An antibody Fv against ribosomal protein bL25

The starting design was an antibody Fv that sat with both chains against large ribosomal subunit protein bL25 (rplY) from Marinomonas sp. All structures and binding outcomes described here were predicted by computation, and none was measured in an experiment.

Target sequence: MSLSINAVARTQEGKGASRRLRNEGLVPAVIYGGETAPVSISFKDNELLKAVGTPGFLTGLVEVTVEGKTEQVLVKALQRHPSTGAVMHMDLQRAQADKAITTRVPLSFINAAQSEGVSKQGGRLTVESKLAEVRCLPANLPEVLTVDVIKGQLDQIFHLSDVILPEGVELVSLLKGEDHDQPIARIGKSKR

Starting design, numbered sequentially along each chain: VH: QVQLVQSGAEVKKPGASVKLSCKASGYTFTDYYINWVRQAPGKGLEWIARINPNSGGTYYNEKFKGRATLTADKSTSTAYMQLSSLRSEDTAVYFCARDTYYYDSSGYDEYFDYWGQGTTVTVSS VL: DIVMTQSPSSLSASVGDRVTITCKASQSISSYVAWYQQKPGKAPKALIYAASSLQSGVPDRFTGSGSGTDFTLTISSLQPEDFADYFCQQSYSTPYTFGGGTKVEIK

Folding the sequences together gives this model.
């Protein structure tokens, strides 16, 4: 993906400076990671809004141009206003297409209601982990990881090894061995 | 107060085996992994293996797989490491260390919070 | 295996000095770093875990920072009891590996 966006460098940091930037139609962000020091930047709100709406911007490599110099980054975090949904701040991690990254990805548990444990045995799915840490090349970074619990029984515990992994994606916890296969959800007795 | 008390120094000839012990006290032995780490004279630290004292499950550094064997005795709260086919390069101080990992812990706050005093193993002809 | 390259290998400093020790991982390891202090003839003692979290009972003059590949241990005001060897350790993947160490000598 060759998505790109322009930014301007900033030297003003902190809560007051960030509020002032946003009042001027700018969204503060930070580029960090790799072999260089963190860089504070800002985006024009209208340009960022358009970019965030573009497929692949939040899930793939993005080129950010700051004062004529380009950096390849991934959107690591995005802070939104709780009532308006406007982007308030972005954290950008430097990435190279040929070097693996480590980041947290949301888990999606599907088919719980259709499982025997929930539909016939009086169970309820309790999610214990909403995120899983993955290692992959930037191009392979999934937006979400799926756990299919359709075959779940009452009292069943689901673990990291039950996560459906796309090609090129590894769970970081399992890089330490199978004894780090932590639980992520369970079907237990429903509580009112 | 957490304590790990290790067995005394050993002198061995090449090709022999050694079995080291690590007695834990001051905490529930089966709740924490025990790791073994060695330090050759004037050198850095090298991780050998870990054991889950509750299940007996082990995980070995490939460098030591086949030579190192970890066991644990729940009744005495003691972890053991046997190292076979000793070579002069195995001369080191061997430490046991408690791992902060337990089943529900986050991954990156795992580290070795308490260490035994170390056991010196000397392998010489 | 992940290589932890630690620098400097030794340094001399006076009481009250700010001391900085760095570790560079051969690949991105997020925040899976701990720092240990080891005095001659003794076992290592944990100082920092998760790159920046202070172990209980460790003075707050010790701080850790970093994420990804570059990590730093800082002693803000060196004390006489701080002369020792210092090691970083990654817990991202097995085998767990340590930096080569930094010997801190007090003048």
């Amino acid at each position: 993906m060759s998505l790109s966006i322009n930014a301007v460098a900033r030297t003003q940091e902190g809560k007051g400076a960030s509020r002032r930037l946003r009042n001027e139609g700018l969204v503060p962000a930070v580029i960090y990671g790799g072999e260089t020091a963190p860089v504070s930047i800002s985006f024009k709100d209208n340009e960022l809004l358009k970019a965030v709406g573009t497929p692949g911007f939040l899930t793939g490599l993005v080129e950010v141009t700051v004062e004529g110099k380009t950096e390849q980054v991934l959107v690591k975090a995005l802070q939104r206003h709780p009532s308006t949904g406007a982007v308030m701040h972005m954290d950008l991690q430097r990435a190279q297409a040929d070097k693996a990254i480590t980041t947290r990805v949301p888990l999606s548990f599907i088919n719980a209601a259709q499982s025997e444990g929930v539909s016939k045995q009086g169970g309820r799915l309790t999610v214990e982990s909403k995120l899983a840490e993955v290692r992959c090349l930037p191009a392979n970074l999934p937006e979400v990881l799926t756990v299919d619990v359709i075959k779940g029984q009452l009292d069943q515990i689901f673990h990291l090894s039950d996560v459906i992994l796309p090609e090129g994606v590894e769970l970081v916890s399992l890089l330490k061995g199978e004894d780090h296969d932590q639980p992520i959800a369970r079907i237990g007795k429903s509580k009112r | 107060q957490v304590q790990l008390v290790q067995s005394g120094a050993e002198v061995k000839k090449p090709g022999a085996s050694v079995k080291l012990s690590c007695k834990a006290s001051g905490y529930t032995f089966t709740d924490y992994y025990i790791n073994w780490v060695r330090q050759a004279p004037g050198k850095g630290l090298e991780w050998i293996a870990r054991i889950n004292p509750n299940s007996g499950g082990t995980y070995y550094n490939e460098k030591f797989k086949g030579r190192a064997t970890l066991t644990a005795d729940k009744s005495t709260s003691t972890a053991y490491m046997q190292l076979s086919s000793l070579r002069s390069e195995d001369t080191a101080v061997y430490f046991c260390a408690r791992d902060t990992y337990y089943y529900d812990s986050s991954g990156y706050d795992e580290y070795f919070d308490y260490w035994g005093q170390g056991t010196t193993v000397t392998v010489s002809s | 295996d992940i290589v932890m390259t630690q620098s400097p290998s030794s340094l001399s400093a006076s009481v009250g000095d700010r001391v900085t020790i760095t570790c560079k991982a051969s690949q991105s390891i997020s925040s899976y770093v701990a720092w240990y202090q080891q005095k001659p003839g003794k076992a290592p003692k944990a100082l920092i875990y998760a790159a920046s979290s202070l172990q209980s009972g460790v003075p707050d003059r010790f701080t850790g920072s970093g994420s990804g590949t570059d990590f730093t241990l800082t002693i803000s005001s060196l004390q006489p009891e701080d002369f020792a060897d210092y090691f970083c350790q990654q817990s991202y993947s097995t085998p767990y590996t340590f930096g080569g160490g930094t010997k801190v000598e007090i003048k």

The heavy chain lay along the target segment from Lys176 to Gln182, where heavy Arg50 paired with target Asp179 and heavy Glu110 with target Lys176. The light chain met the same lysine and covered target Thr102, Glu133, Arg135, Val172 and Leu175. This design was the first reference, meaning the best so far, on which new mutations were made and against which they were judged.

The first design changed light tyrosine 92 to glutamate and light serine 93 to tryptophan. The tyrosine had hydrogen-bonded to target Thr102 and rested against Arg135, Val172 and Leu175, while the serine had touched Leu175. The pair was expected to hurt binding severely and was dropped. No reliable pose emerged. Losing a well-surrounded aromatic ring was a plausible cause, although the added bulk next door could also have contributed.

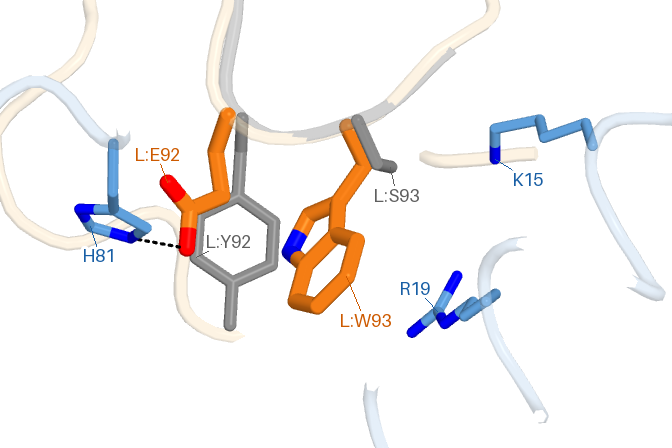
Light tyrosine 92 to glutamate and serine 93 to tryptophan, with the old binder overlaid on the new pose, old side chains in gray, new ones in orange, and target Lys15, Arg19 and His81 in blue. Each close-up shows one of several predicted models, with close polar atoms joined by dashes; the text goes by what most predictions agree on, which may be fewer bonds.

Another design combined heavy serine 106 to glutamate, heavy aspartate 109 to serine and light serine 93 to aspartate. Only the light serine had made a steady contact, with target Leu175. These mutations were also expected to hurt greatly, and the reference stood. The binder could not be placed with confidence, so contacts offered no explanation.

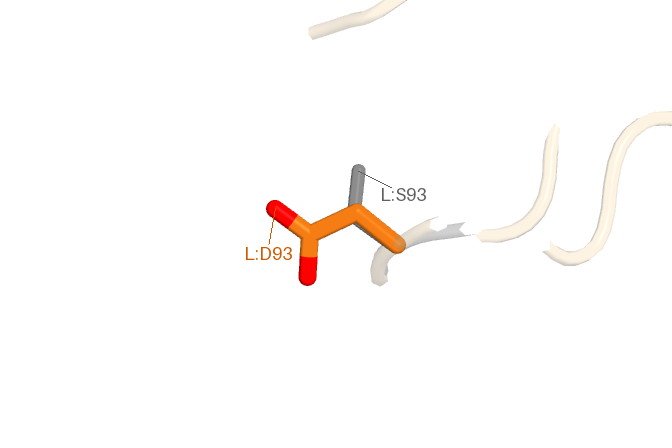
Light serine 93 to aspartate, with the old binder overlaid on the new pose and no target residue near enough to draw.

Light serine 93 to aspartate was then paired with light serine 28 to aspartate. The former serine had touched target Leu175, and the latter had grazed Ala100 and Thr102. Predicted binding was about unchanged, and neither mutation was kept. Light Asp93 formed a salt bridge with target Arg135, and light Asp28 hydrogen-bonded to the backbone of target Thr102. However, light Thr94 lost its backbone bond to target Leu175, which may have offset the gains.

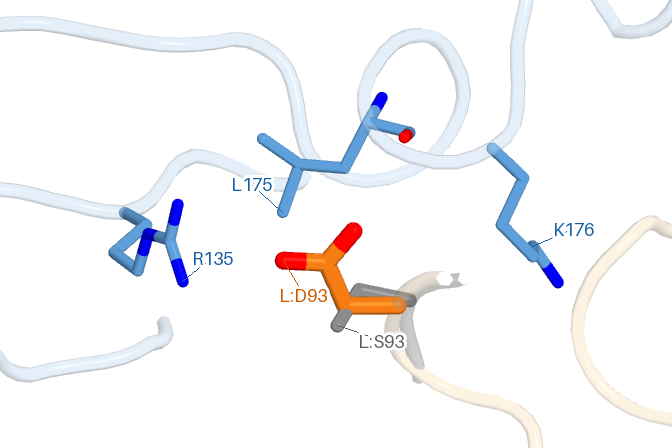
Light serine 93 to aspartate beside target Arg135, Leu175 and Lys176.

Heavy serine 106 to proline altered a CDR-H3 residue with no lasting hold on the target. It was expected to help slightly, and this design became the reference. The proline only brushed target Gln182, but nearby heavy Tyr103 gained hydrogen bonds with target Asp181 and Gln182. Proline restricts the backbone, so it may have favored a loop shape that presented its neighbors better.

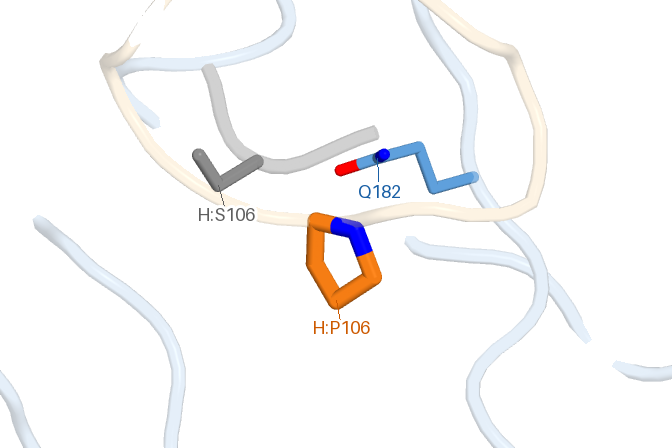
Heavy serine 106 to proline beside target Gln182.

Next came heavy proline 106 to glycine with light serine 93 to glutamate, replacing residues that had skimmed target Gln182 and leaned on Leu175, respectively. The combination was expected to make little difference and was set aside. Light Glu93 paired with target Arg135, while heavy Tyr103 lost contacts with target Asp181 and Gln182. A more flexible loop may have cancelled the benefit of the salt bridge.

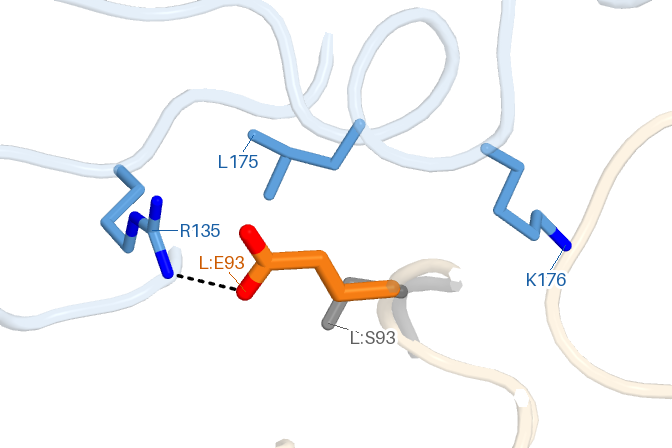
Light serine 93 to glutamate with target Arg135, Leu175 and Lys176.

Heavy tyrosine 101 to tryptophan was tried with light serine 28 to aspartate. The tyrosine had lain against target His180 and Gln182, and the serine had just reached Ala100. Together they were expected to help, and both entered the reference. Heavy Trp101 met the same partners with a larger ring, while light Asp28 hydrogen-bonded to target Gln93 and Thr102. Either broader aromatic contact or the added polar bonds could have supplied the gain.

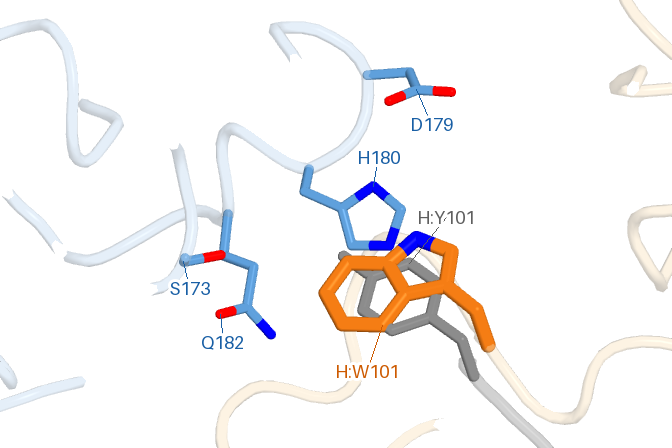
Heavy tyrosine 101 to tryptophan among target Ser173, Asp179, His180 and Gln182.

Heavy glycine 57 to lysine put a long, positive side chain at a CDR-H2 position that had lacked a steady partner. This was expected to hurt, so the glycine stayed. The lysine formed a salt bridge with target Glu178, but light Thr94 lost a hydrogen bond to target Leu175, and light Tyr32 lost contact with target Lys176. A peripheral charge pair, competing with water, may have been too little to repay those losses.

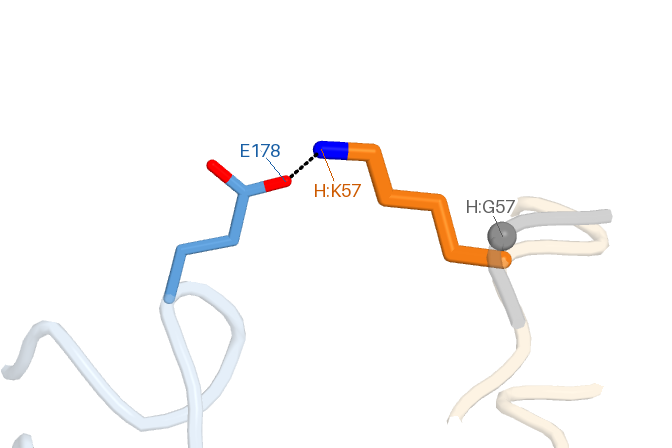
Heavy glycine 57 to lysine beside target Glu178.

Heavy glutamate 110 to glutamine removed the charge from a residue that had paired with target Lys176 and hydrogen-bonded to His180. The mutation was expected to hurt binding and was not retained. Glutamine still hydrogen-bonded to the lysine, but the salt bridge and the histidine contacts were gone. Since the two side chains are nearly the same size, the negative charge probably mattered.

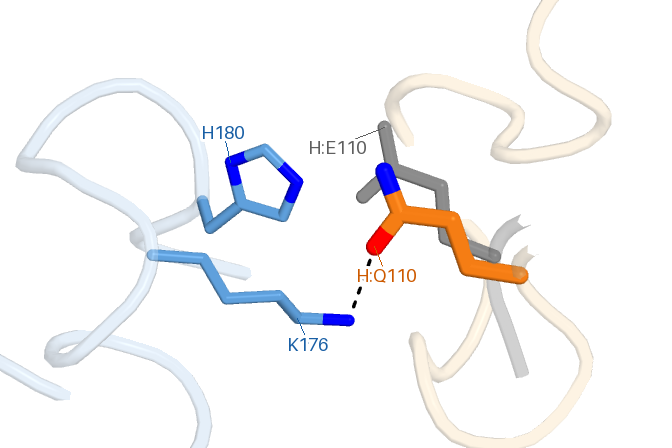
Heavy glutamate 110 to glutamine with target Lys176 and His180.

Heavy serine 105 to proline replaced a residue whose backbone had hydrogen-bonded to target Gln182. It was expected to hurt a little, leaving the reference in place. The bond disappeared, and heavy Asp104 came close to the like-charged target Glu128. Proline has no backbone amide hydrogen and few available conformations, either of which could have been unsuitable here.

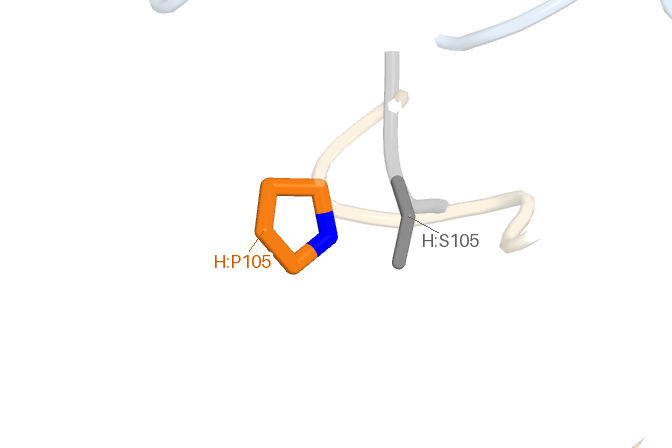
Heavy serine 105 to proline, with no target residue close enough to show.

Heavy glycine 57 to lysine returned alongside light serine 93 to glutamate. The glycine had held no steady contact, and the serine had touched target Leu175. The pair was expected neither to help nor to hurt appreciably and was not adopted. This time the lysine found no stable partner, while light Glu93 bridged to target Arg135. Since the lysine alone had been unfavorable, the glutamate appeared to compensate.

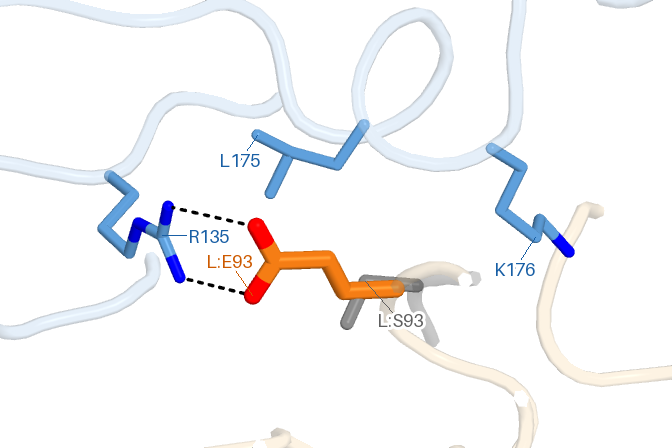
Light serine 93 to glutamate near target Arg135, Leu175 and Lys176.

A further design reverted heavy tryptophan 101 to tyrosine and heavy proline 106 to serine, and changed light tyrosine 92 to tryptophan. The heavy residues had between them touched target His180 and Gln182, and the light tyrosine had nestled among target Thr102, Arg135, Val172 and Leu175. The set was expected to hurt badly and was discarded. It gave no dependable pose. Both restored residues had been compatible with earlier poses, so suspicion fell on light Trp92, perhaps too large for its site, although it was not tested alone.

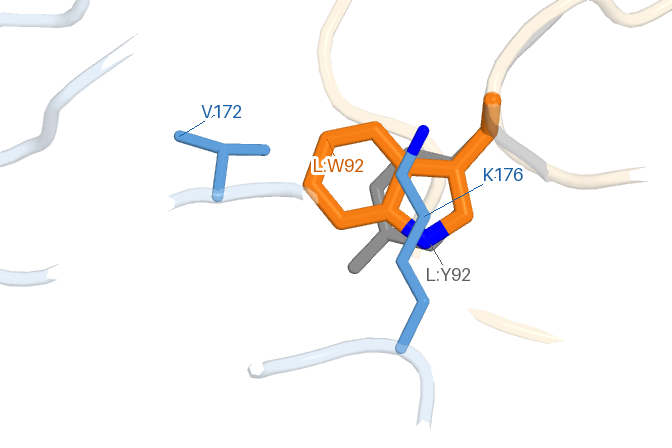
Light tyrosine 92 to tryptophan near target Val172 and Lys176, with the old binder overlaid on the new pose.

Heavy tyrosine 102 to threonine was combined with light serine 93 to glutamate. The tyrosine had made no consistent contact, whereas the serine had rested on target Leu175. Expected to help slightly, both mutations were carried into a new reference. Light Glu93 kept the leucine contact and added the salt bridge to target Arg135. Heavy Thr102 only grazed target Gln182, but heavy Tyr103 settled against that residue. The small gain could have come from either chain.

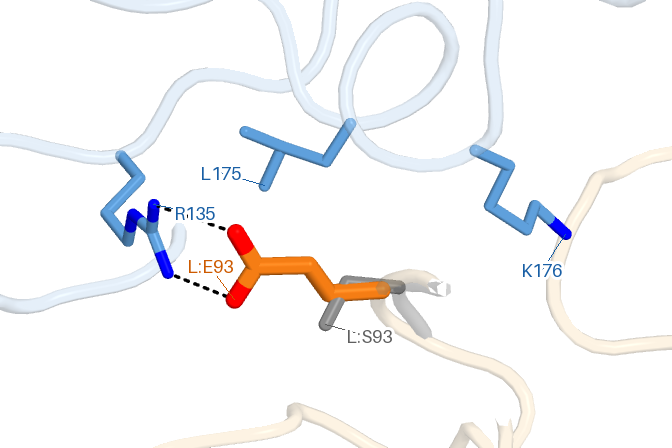
Light serine 93 to glutamate alongside target Arg135, Leu175 and Lys176.

Three light chain mutations followed: tyrosine 32 to tryptophan, serine 91 to glutamate and tyrosine 96 to aspartate. Light Tyr32 had contacted target Glu133 and Val172, while light Tyr96 and the backbone of light Ser91 had held target Lys176. The trio was expected to hurt and was left behind. Both new acids formed salt bridges with that lysine, but it lost its bond to heavy Gly107 and lay near the positive heavy Arg50. Light Trp32 kept a hydrogen bond to target Glu133 without the tyrosine's packing, and heavy chain backbone bonds to target Gln182 were lost. The extra charge pairs apparently could not replace the original fit.

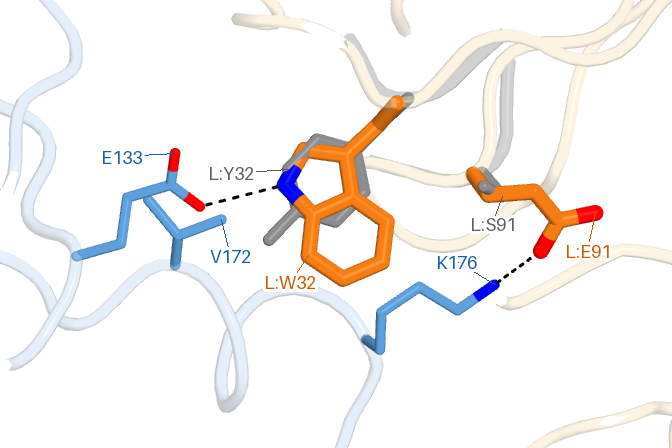
Light tyrosine 32 to tryptophan and serine 91 to glutamate with target Glu133, Val172 and Lys176.

Heavy glutamate 110 to glutamine was revisited with light tyrosine 92 to phenylalanine. The glutamate had engaged target Lys176 and His180, and the tyrosine had hydrogen-bonded to target Thr102 in addition to its ring contacts. These changes were expected to hurt, and the reference remained. Light Phe92 preserved the packing without the hydrogen bond, and heavy Gln110 again lacked the salt bridge. Because the glutamine alone had been unfavorable, the cost of removing the hydroxyl stayed uncertain.

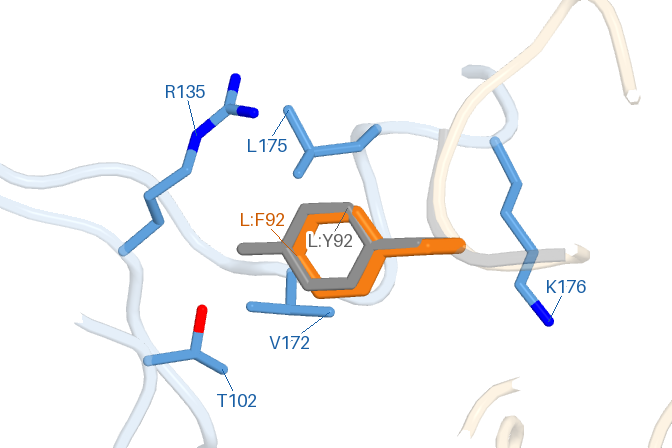
Light tyrosine 92 to phenylalanine among target Thr102, Arg135, Val172, Leu175 and Lys176.

The best design overall carried heavy Trp101, Thr102 and Pro106 with light Asp28 and Glu93. It was predicted to bind far better than the start, and its interface was modelled with confidence.

Final design: VH: QVQLVQSGAEVKKPGASVKLSCKASGYTFTDYYINWVRQAPGKGLEWIARINPNSGGTYYNEKFKGRATLTADKSTSTAYMQLSSLRSEDTAVYFCARDTWTYDSPGYDEYFDYWGQGTTVTVSS VL: DIVMTQSPSSLSASVGDRVTITCKASQDISSYVAWYQQKPGKAPKALIYAASSLQSGVPDRFTGSGSGTDFTLTISSLQPEDFADYFCQQSYETPYTFGGGTKVEIK

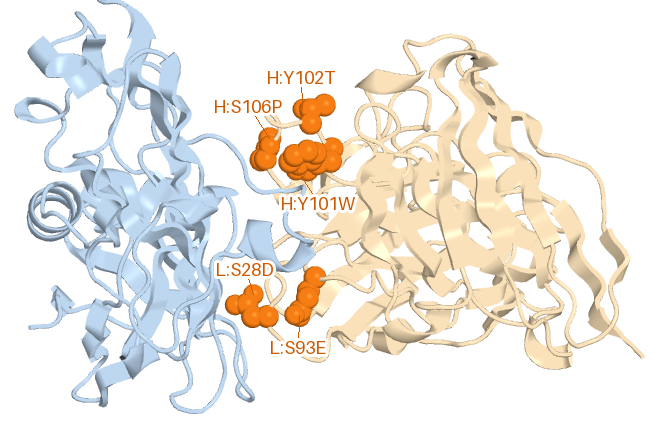
The whole final complex, with the target in pale blue, the binder in pale orange and the side chains that differ from the start as orange spheres.

The predictions favored a binder that surrounded target Lys176 with the negative charge of heavy Glu110, the ring of light Tyr96 and the backbones of heavy Gly107 and light Ser91. Nearby, heavy Arg50 and Tyr33 held target Asp179, and light Tyr32 met target Glu133. A tyrosine-sized ring at light 92 suited the patch formed by target Thr102, Arg135, Val172 and Leu175.

Around that core, the favored designs had aspartate at light 28 facing target Gln93 and Thr102, glutamate at light 93 facing target Arg135, tryptophan at heavy 101 against target His180 and Gln182, and threonine at heavy 102, though each was adopted as part of a pair. Proline was mildly favored at heavy 106 and mildly disfavored at heavy 105, where the backbone itself bonded to the target. The predictions argued against neutralizing heavy Glu110, adding lysine alone at heavy 57, and combinations that put glutamate or tryptophan at light 92 or crowded more acids around target Lys176. A new salt bridge was no guarantee of better predicted binding when existing packing and backbone bonds gave way.